User: The target is a DUF2442 domain-containing protein from Streptococcus.

Target sequence: MKKAVKVEALPNYDIKVWYQDGKCFRYNVKQDIDNLKAFAHLRDEEQFKKVYLQYAGYAIAWGDGDEWEDVTMSTEVPYYEGEQILSAS

Starting minibinder: MKKKEKLREIIEGFPEMTIKEFKKALRNFFKNELGIEDEEEIMMLIISLVRNGIGAKKMIDELDD

Predicted structure:
């Protein structure tokens, strides 16, 4: 699994994820929002902005910190499916 | 065989499930079919399977029926 150290919500349903190995990725969540019931509520920008890291950086989640209610995503998804970008941007 | 089929059904159903429904289904699977008792371990396994086709295929292929 890939350990993330920071995550940020960006415009247009992008997230920027910084990993322990020094790499940084941008991943667009819109496909998940459009195609998966569990992610549909993230279309609301207020909900999308609630992105945070769980489990010492091994999960990305959105919500108020409830392990069972908050929608989650493996940190492998942005790492392998996202676009690598410069960490300092 | 039976475990592989149960897991595959849960994974294939994810697009039409809430996150809570999905987590509950997987928690029940890991506890009842695989005998995993550690809730933190269960949650890490669940997270690895949320919309993660690579992880899901790997786990299904590794199950021993």

Every structure and binding outcome here comes from computation, not from experiment. What does V50R do to the binder?

Expert: It makes a far poorer predicted binder. V50, in the loop after helix 3, rests against target F39 and T72. Arginine hydrogen-bonds to T72 and adds a backbone bond to target S74, but loses F39. A long, charged side chain probably suits this spot badly. The starting design remains the parent, the best design so far, on which each round builds.

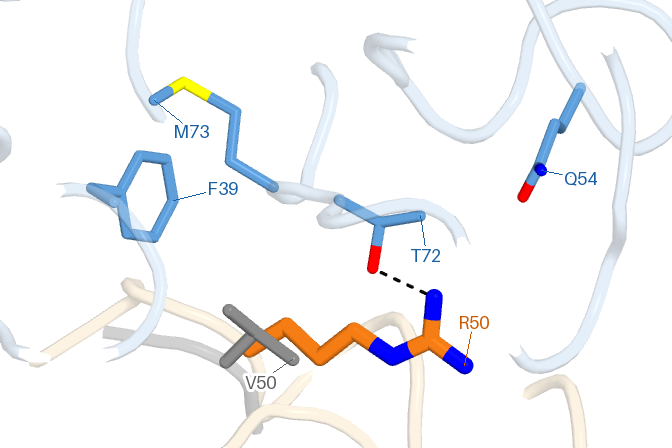
V50R near target F39, T72 and M73, with the old side chain gray, the new one orange and target residues blue. In every panel, a dashed line is a polar contact in that particular model; the text goes by what most predictions agree on, which may be fewer bonds.

User: What about F14M/K24F/E40V/M43T?

Expert: This variant is far inferior by the score. In helix 1, F14 touches target L36, A38 and F39, whereas methionine reaches only L36. In helix 3, M43T keeps target Y55 but gives up W68. Binder F24 now leans on that tryptophan, and position 40 has no stable contact either way. The lost hydrophobic packing may be responsible, though no edit is isolated.

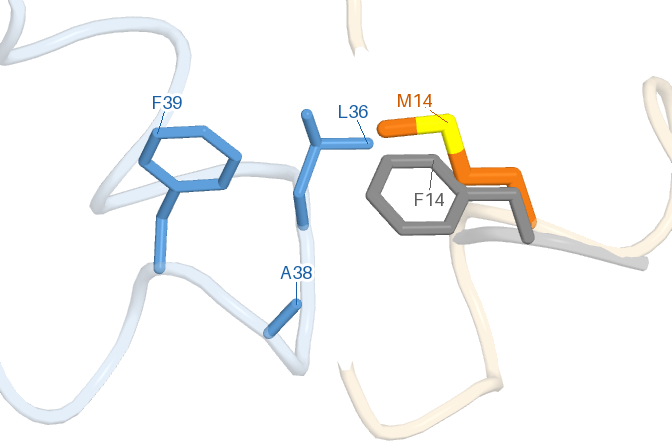
F14M beside target L36, A38 and F39.

User: How does E16R/K20R/R27M/M43Q fare?

Expert: Predicted binding is much poorer, and the variant cannot be placed reliably on the target. In the parent, E16 grazes target K37, K20 forms a salt bridge with target E69, and R27 and M43 both meet target W68. Changing two of that tryptophan's partners together may be costly.

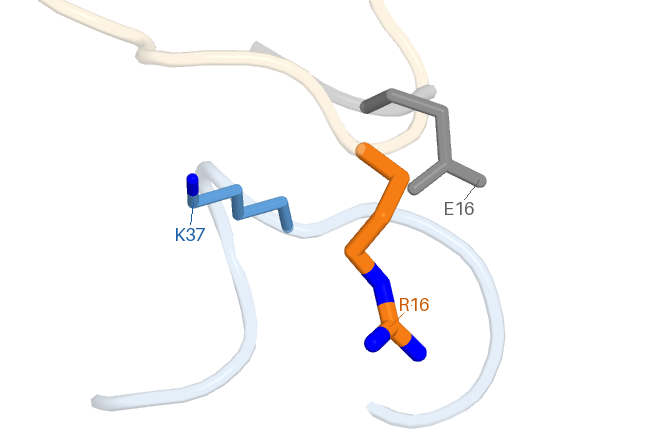
E16R near target K37, with the variant laid onto the parent's pose.

User: And E16D/K23S/R27F/M43F?

Expert: It is also far inferior by the score, with no dependable pose. The parent's K23, in helix 2, hydrogen-bonds to the backbone of target E67 and D70 and lies against W68. Serine is probably too short to do the same, but the two new phenylalanines could also crowd that region.

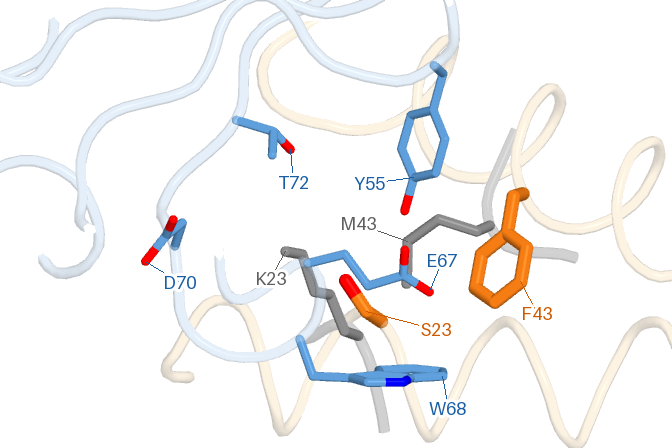
K23S and M43F with target Y55, E67, W68 and D70.

User: What happens with K20L alone?

Expert: The result is a better predicted binder, so K20L is carried forward. This helix 2 position trades its salt bridge with target E69 for packing against target W68. Binder K23 gains a hydrogen bond to the W68 backbone, while binder V50 loses target F39. Leucine against an aromatic ring plausibly offers more than a charge pair that must compete with water.

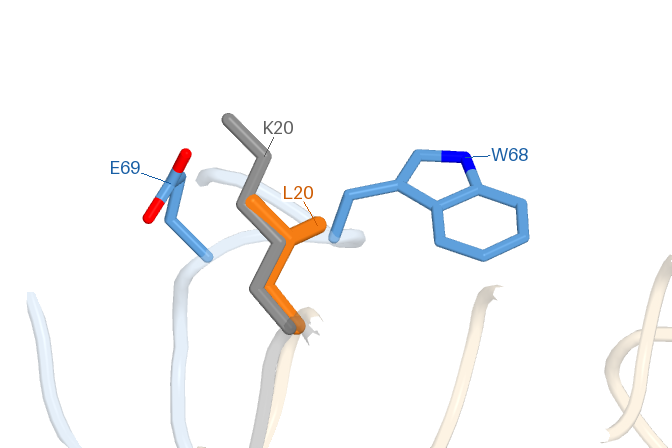
K20L beside target W68 and E69.

User: What does I11V/V50T/I54P do?

Expert: The score is about level, and the parent stays. Proline at 54, in helix 4, reaches target E76, V77 and Y80, where isoleucine has no lasting contact. However, T50 only brushes target T72, and binder N52 loses its hydrogen bond to E76. Position 11 stays off the interface. The gains and losses may cancel.

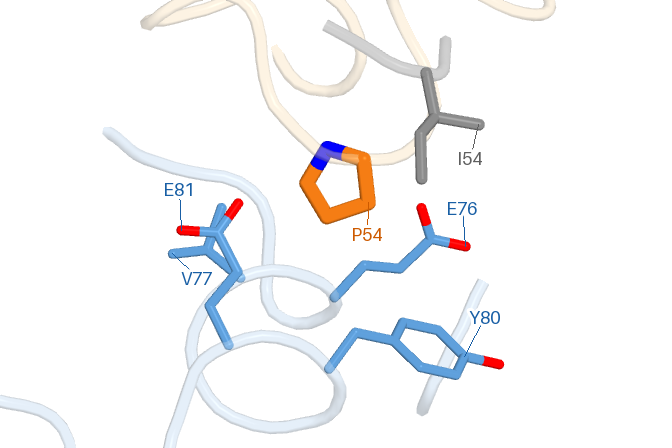
I54P with target E76, V77, Y80 and E81.

User: How about F14Y/T18Q/R27M?

Expert: That gives a much poorer predicted binder. Y14 holds target L36 but loses A38 and F39, suggesting that its hydroxyl fits this nonpolar patch badly. In the nearby binder loop, Q18 touches target K37 more fully than threonine does, and position 27 keeps target W68. F14Y is the likeliest cause, though it is not tested alone.

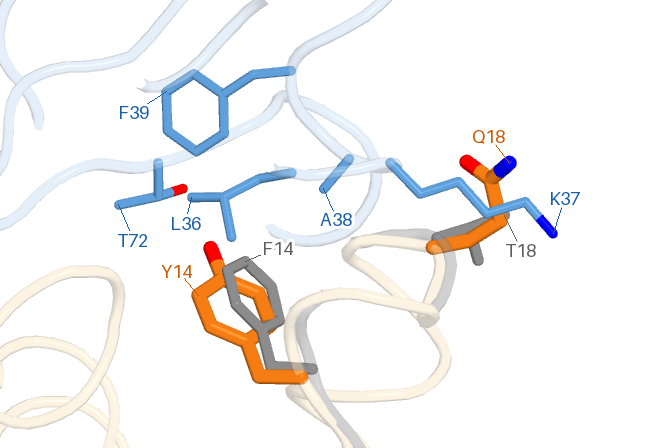
F14Y and T18Q near target L36, K37, A38 and F39.

User: What comes of K23Y/R27V/V50S/R51Y?

Expert: By the score it is far inferior, and no trustworthy pose emerges. The parent's loop residue R51 forms salt bridges with target D32 and E81 and a hydrogen bond with target Y27. Tyrosine cannot supply that charge. K23Y also removes the amine that binds the target's backbone, so several losses could contribute.

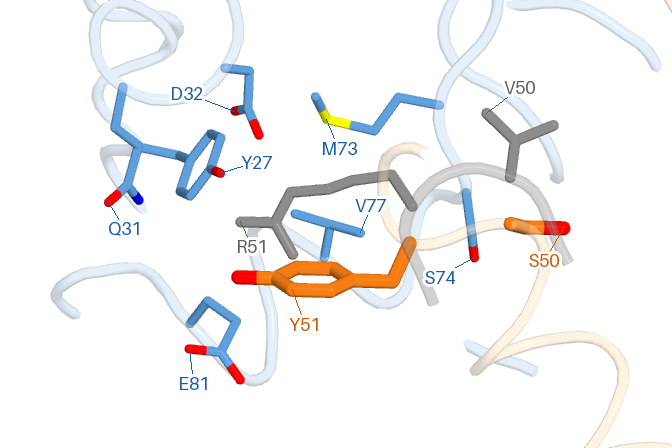
R51Y and V50S among target Y27, D32, S74, V77 and E81.

User: And I19F/M43Y/V50M?

Expert: This one is a far poorer predicted binder, with an uncertain placement. In the parent, I19 sits on target V71, M43 on target Y55 and W68, and V50 on target T72. Every replacement is larger, so crowding is a reasonable guess, but there are no reliable new contacts to check it against.

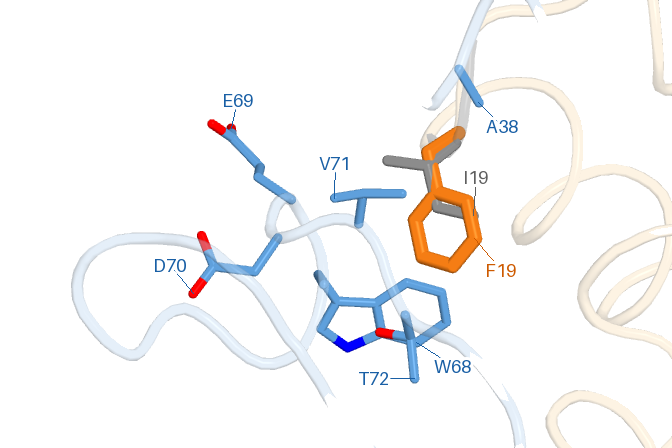
I19F near target A38, W68, D70 and V71.

User: What does the round with L20H show?

Expert: Histidine is inferior by the score. It hydrogen-bonds to target E69 but gives up leucine's packing on target W68, and binder K23 loses its bond to the W68 backbone. This mirrors K20L and supports the inference that position 20 gains more from the tryptophan than from a polar link to the glutamate.

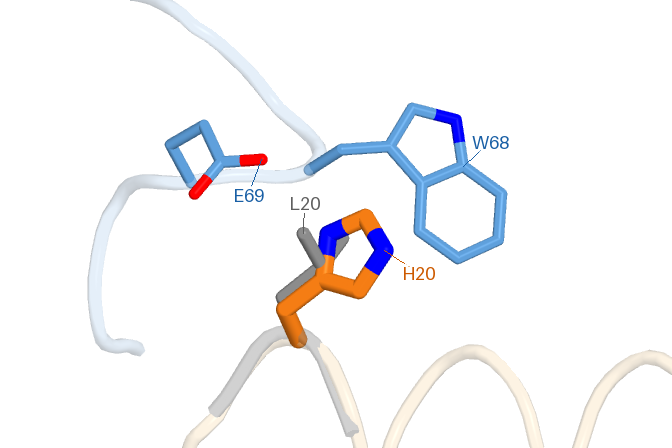
L20H beside target W68 and E69.

User: How does T18S/M43L/V50L compare?

Expert: It comes out far inferior to the parent by the score. L50 adds target M73 and a backbone bond to S74, but L43 loses target W68, and S18 only skims target A38. Elsewhere, binder R27 also loses W68, and binder M17 and K23 lose hydrogen bonds to the backbone of target A38 and D70, respectively. Even conservative edits may shift the whole binder.

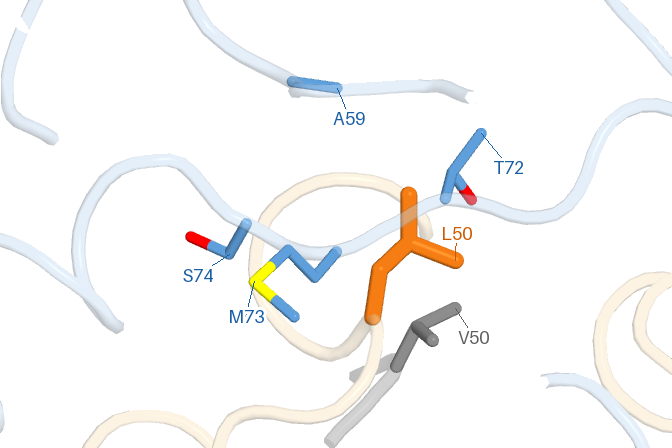
V50L with target A59, T72, M73 and S74.

User: What about F14Y/I19V/R27Y/R51E?

Expert: Predicted binding is far poorer, and the pose is unresolved. R51E puts a negative charge where the parent's arginine pairs with target D32 and E81, so repulsion is likely. The other edits alter residues that rest on target F39, V71 and W68, and they may share the blame.

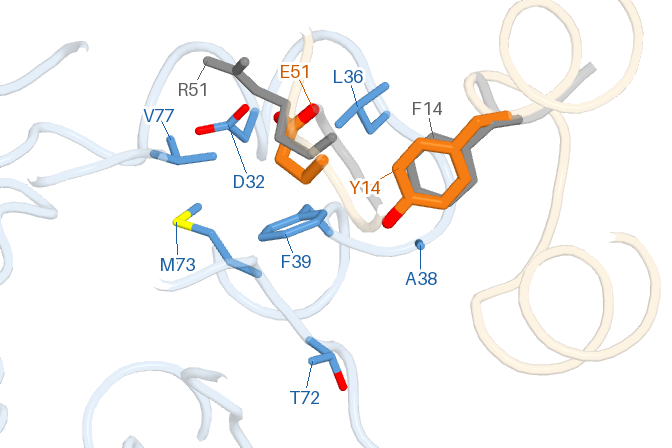
R51E and F14Y near target D32, L36, F39 and V77.

User: And F14Y/E16D/L20I/I47T?

Expert: The score puts it far below the parent. Y14 keeps target L36 and A38 but misses F39, and I20 meets target E69 instead of W68, so shape may matter at 20 as well as hydrophobicity. T47 retains target Y55 and A59, though with a more polar side chain, and D16 still hardly touches target K37. The effects cannot be separated.

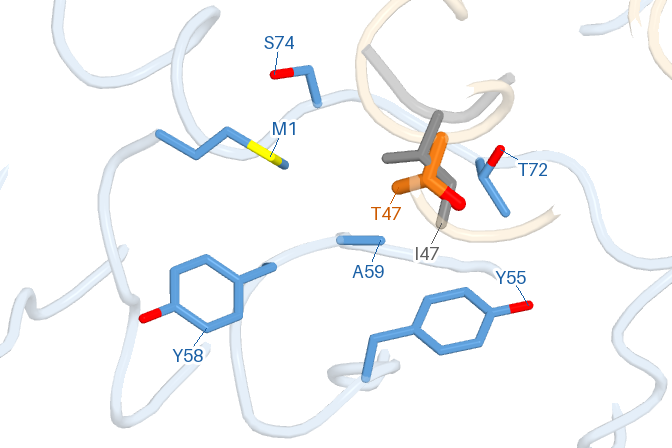
I47T among target M1, Y55, Y58 and A59.

User: What does P15W/L20N/I46L give?

Expert: A much poorer predicted binder, without a credible pose. The parent's loop residue P15 nestles against target L36 and shares a backbone hydrogen bond with K37. Tryptophan adds bulk and removes proline's rigidity, which may disturb that loop. L20N also replaces a nonpolar partner of target W68, which the parent's I46 only grazes.

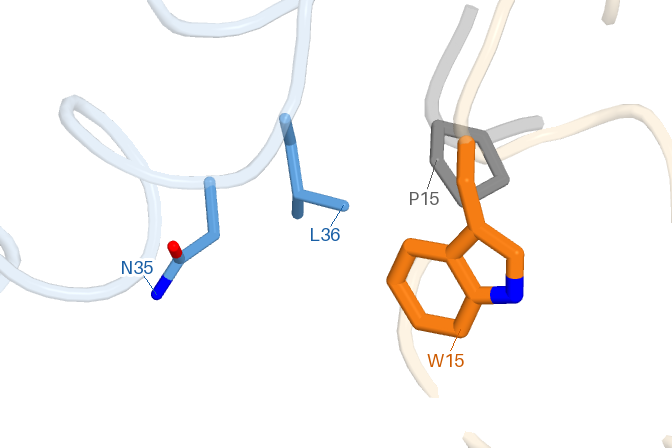
P15W beside target N35 and L36.

User: What about F14I by itself?

Expert: This single edit is far inferior by the score and leaves the binder's placement unreliable. Isoleucine is hydrophobic, but it is shorter and branches near the backbone, so it probably cannot span target L36, A38 and F39 as phenylalanine does. The methionine and tyrosine variants are consistent with a need for a nonpolar ring here.

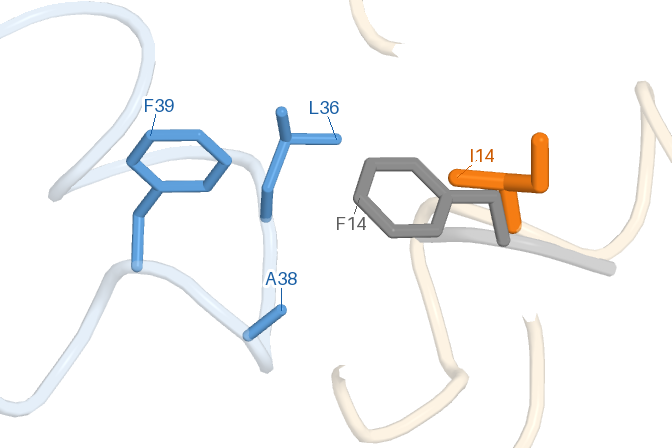
F14I with target L36, A38 and F39.

User: How does K6I/R27H/V50T/G53Y fare?

Expert: It is a far better predicted binder and becomes the parent. H27 keeps target W68, T50 trades packing on target T72 for a backbone bond with S74, and Y53 in helix 4 lightly touches target L36. Position 6 stays off the interface, while binder I19 gains target A38 and D70.

These modest changes do not readily explain so large a gain. V50T also appears in the level round, and the S74 bond forms in inferior variants with arginine or leucine at 50, so no single edit earns the credit.

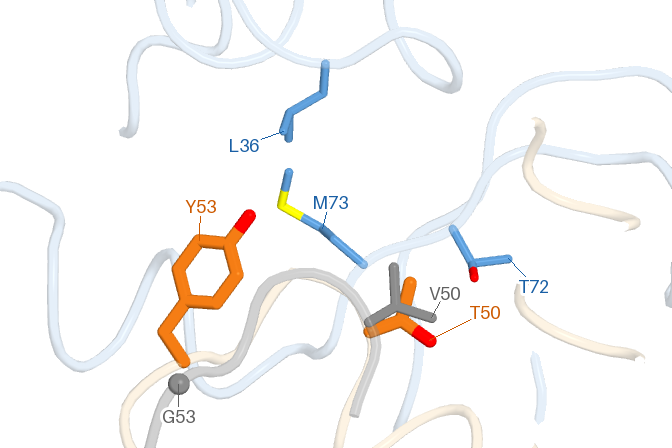
V50T and G53Y near target L36, T72 and M73.

User: What happens with E9S/I47V/L49I?

Expert: The variant is superior by the score, and all three edits are kept. In helix 3, V47 holds target Y55 and A59 just as isoleucine does, and positions 9 and 49 make no persistent contact before or after. Binder T50 gains packing on target T72. A smaller residue at 47 might let the neighboring loop settle closer, though the other edits could act through the binder's fold.

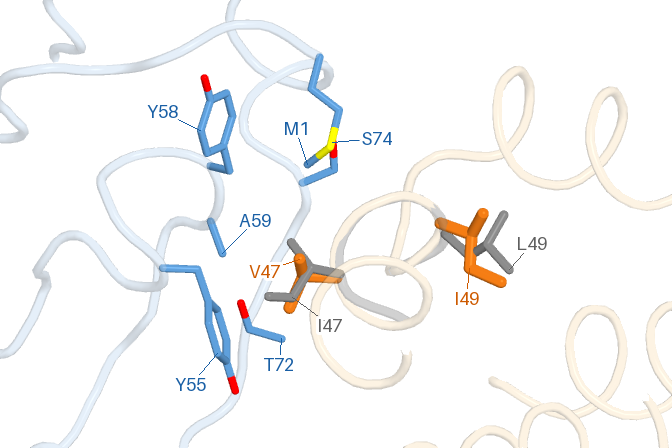
I47V and L49I with target Y55, A59, T72 and S74.

User: Which design is best overall?

Expert: The one carrying K6I/E9S/K20L/R27H/I47V/L49I/V50T/G53Y. It is a far better predicted binder than the start, and its interface is modelled with confidence.

Final sequence: MKKKEILRSIIEGFPEMTILEFKKALHNFFKNELGIEDEEEIMMLIVSITRNYIGAKKMIDELDD

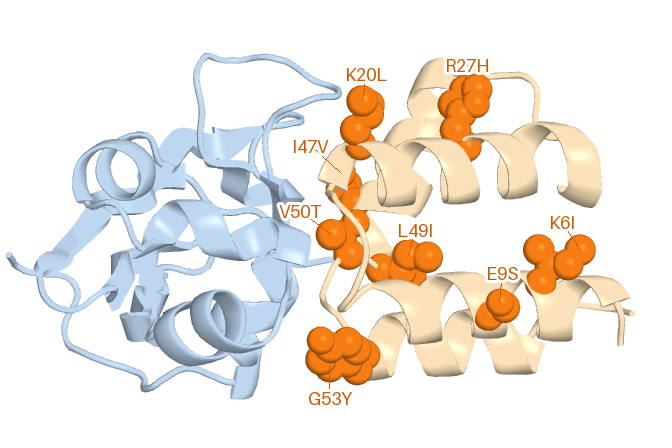
The whole final complex, with the target pale blue, the binder pale orange and side chains that differ from the start as orange spheres.

User: What does this target want from a binder?

Expert: The predictions favor phenylalanine at binder position 14, covering target L36, A38 and F39, followed by a loop in which P15 and M17 bond to the backbone of target K37 and A38. Around target W68 they favor leucine at 20, together with binder K23, H27 and M43, while I19 covers target V71 nearby. Positive charge appears useful at binder K23, for the backbone of target E67 and D70, and at R51, for target D32 and E81. Nonpolar M44 and V47 suit the surface around target Y55, and a small branched residue, threonine or valine, suits position 50 beside target T72.

The predictions argue against replacing F14, putting polar residues at 20 or long ones at 50, removing the charge at 23 or 51, and breaking the contact between M43 and target W68. The evidence is firmest at 14, 20 and 50, where single edits isolate the effect; the rest is inferred from combined edits and modelled contacts. Throughout, an added hydrogen bond is a weak reason to expect tighter binding if it costs hydrophobic packing.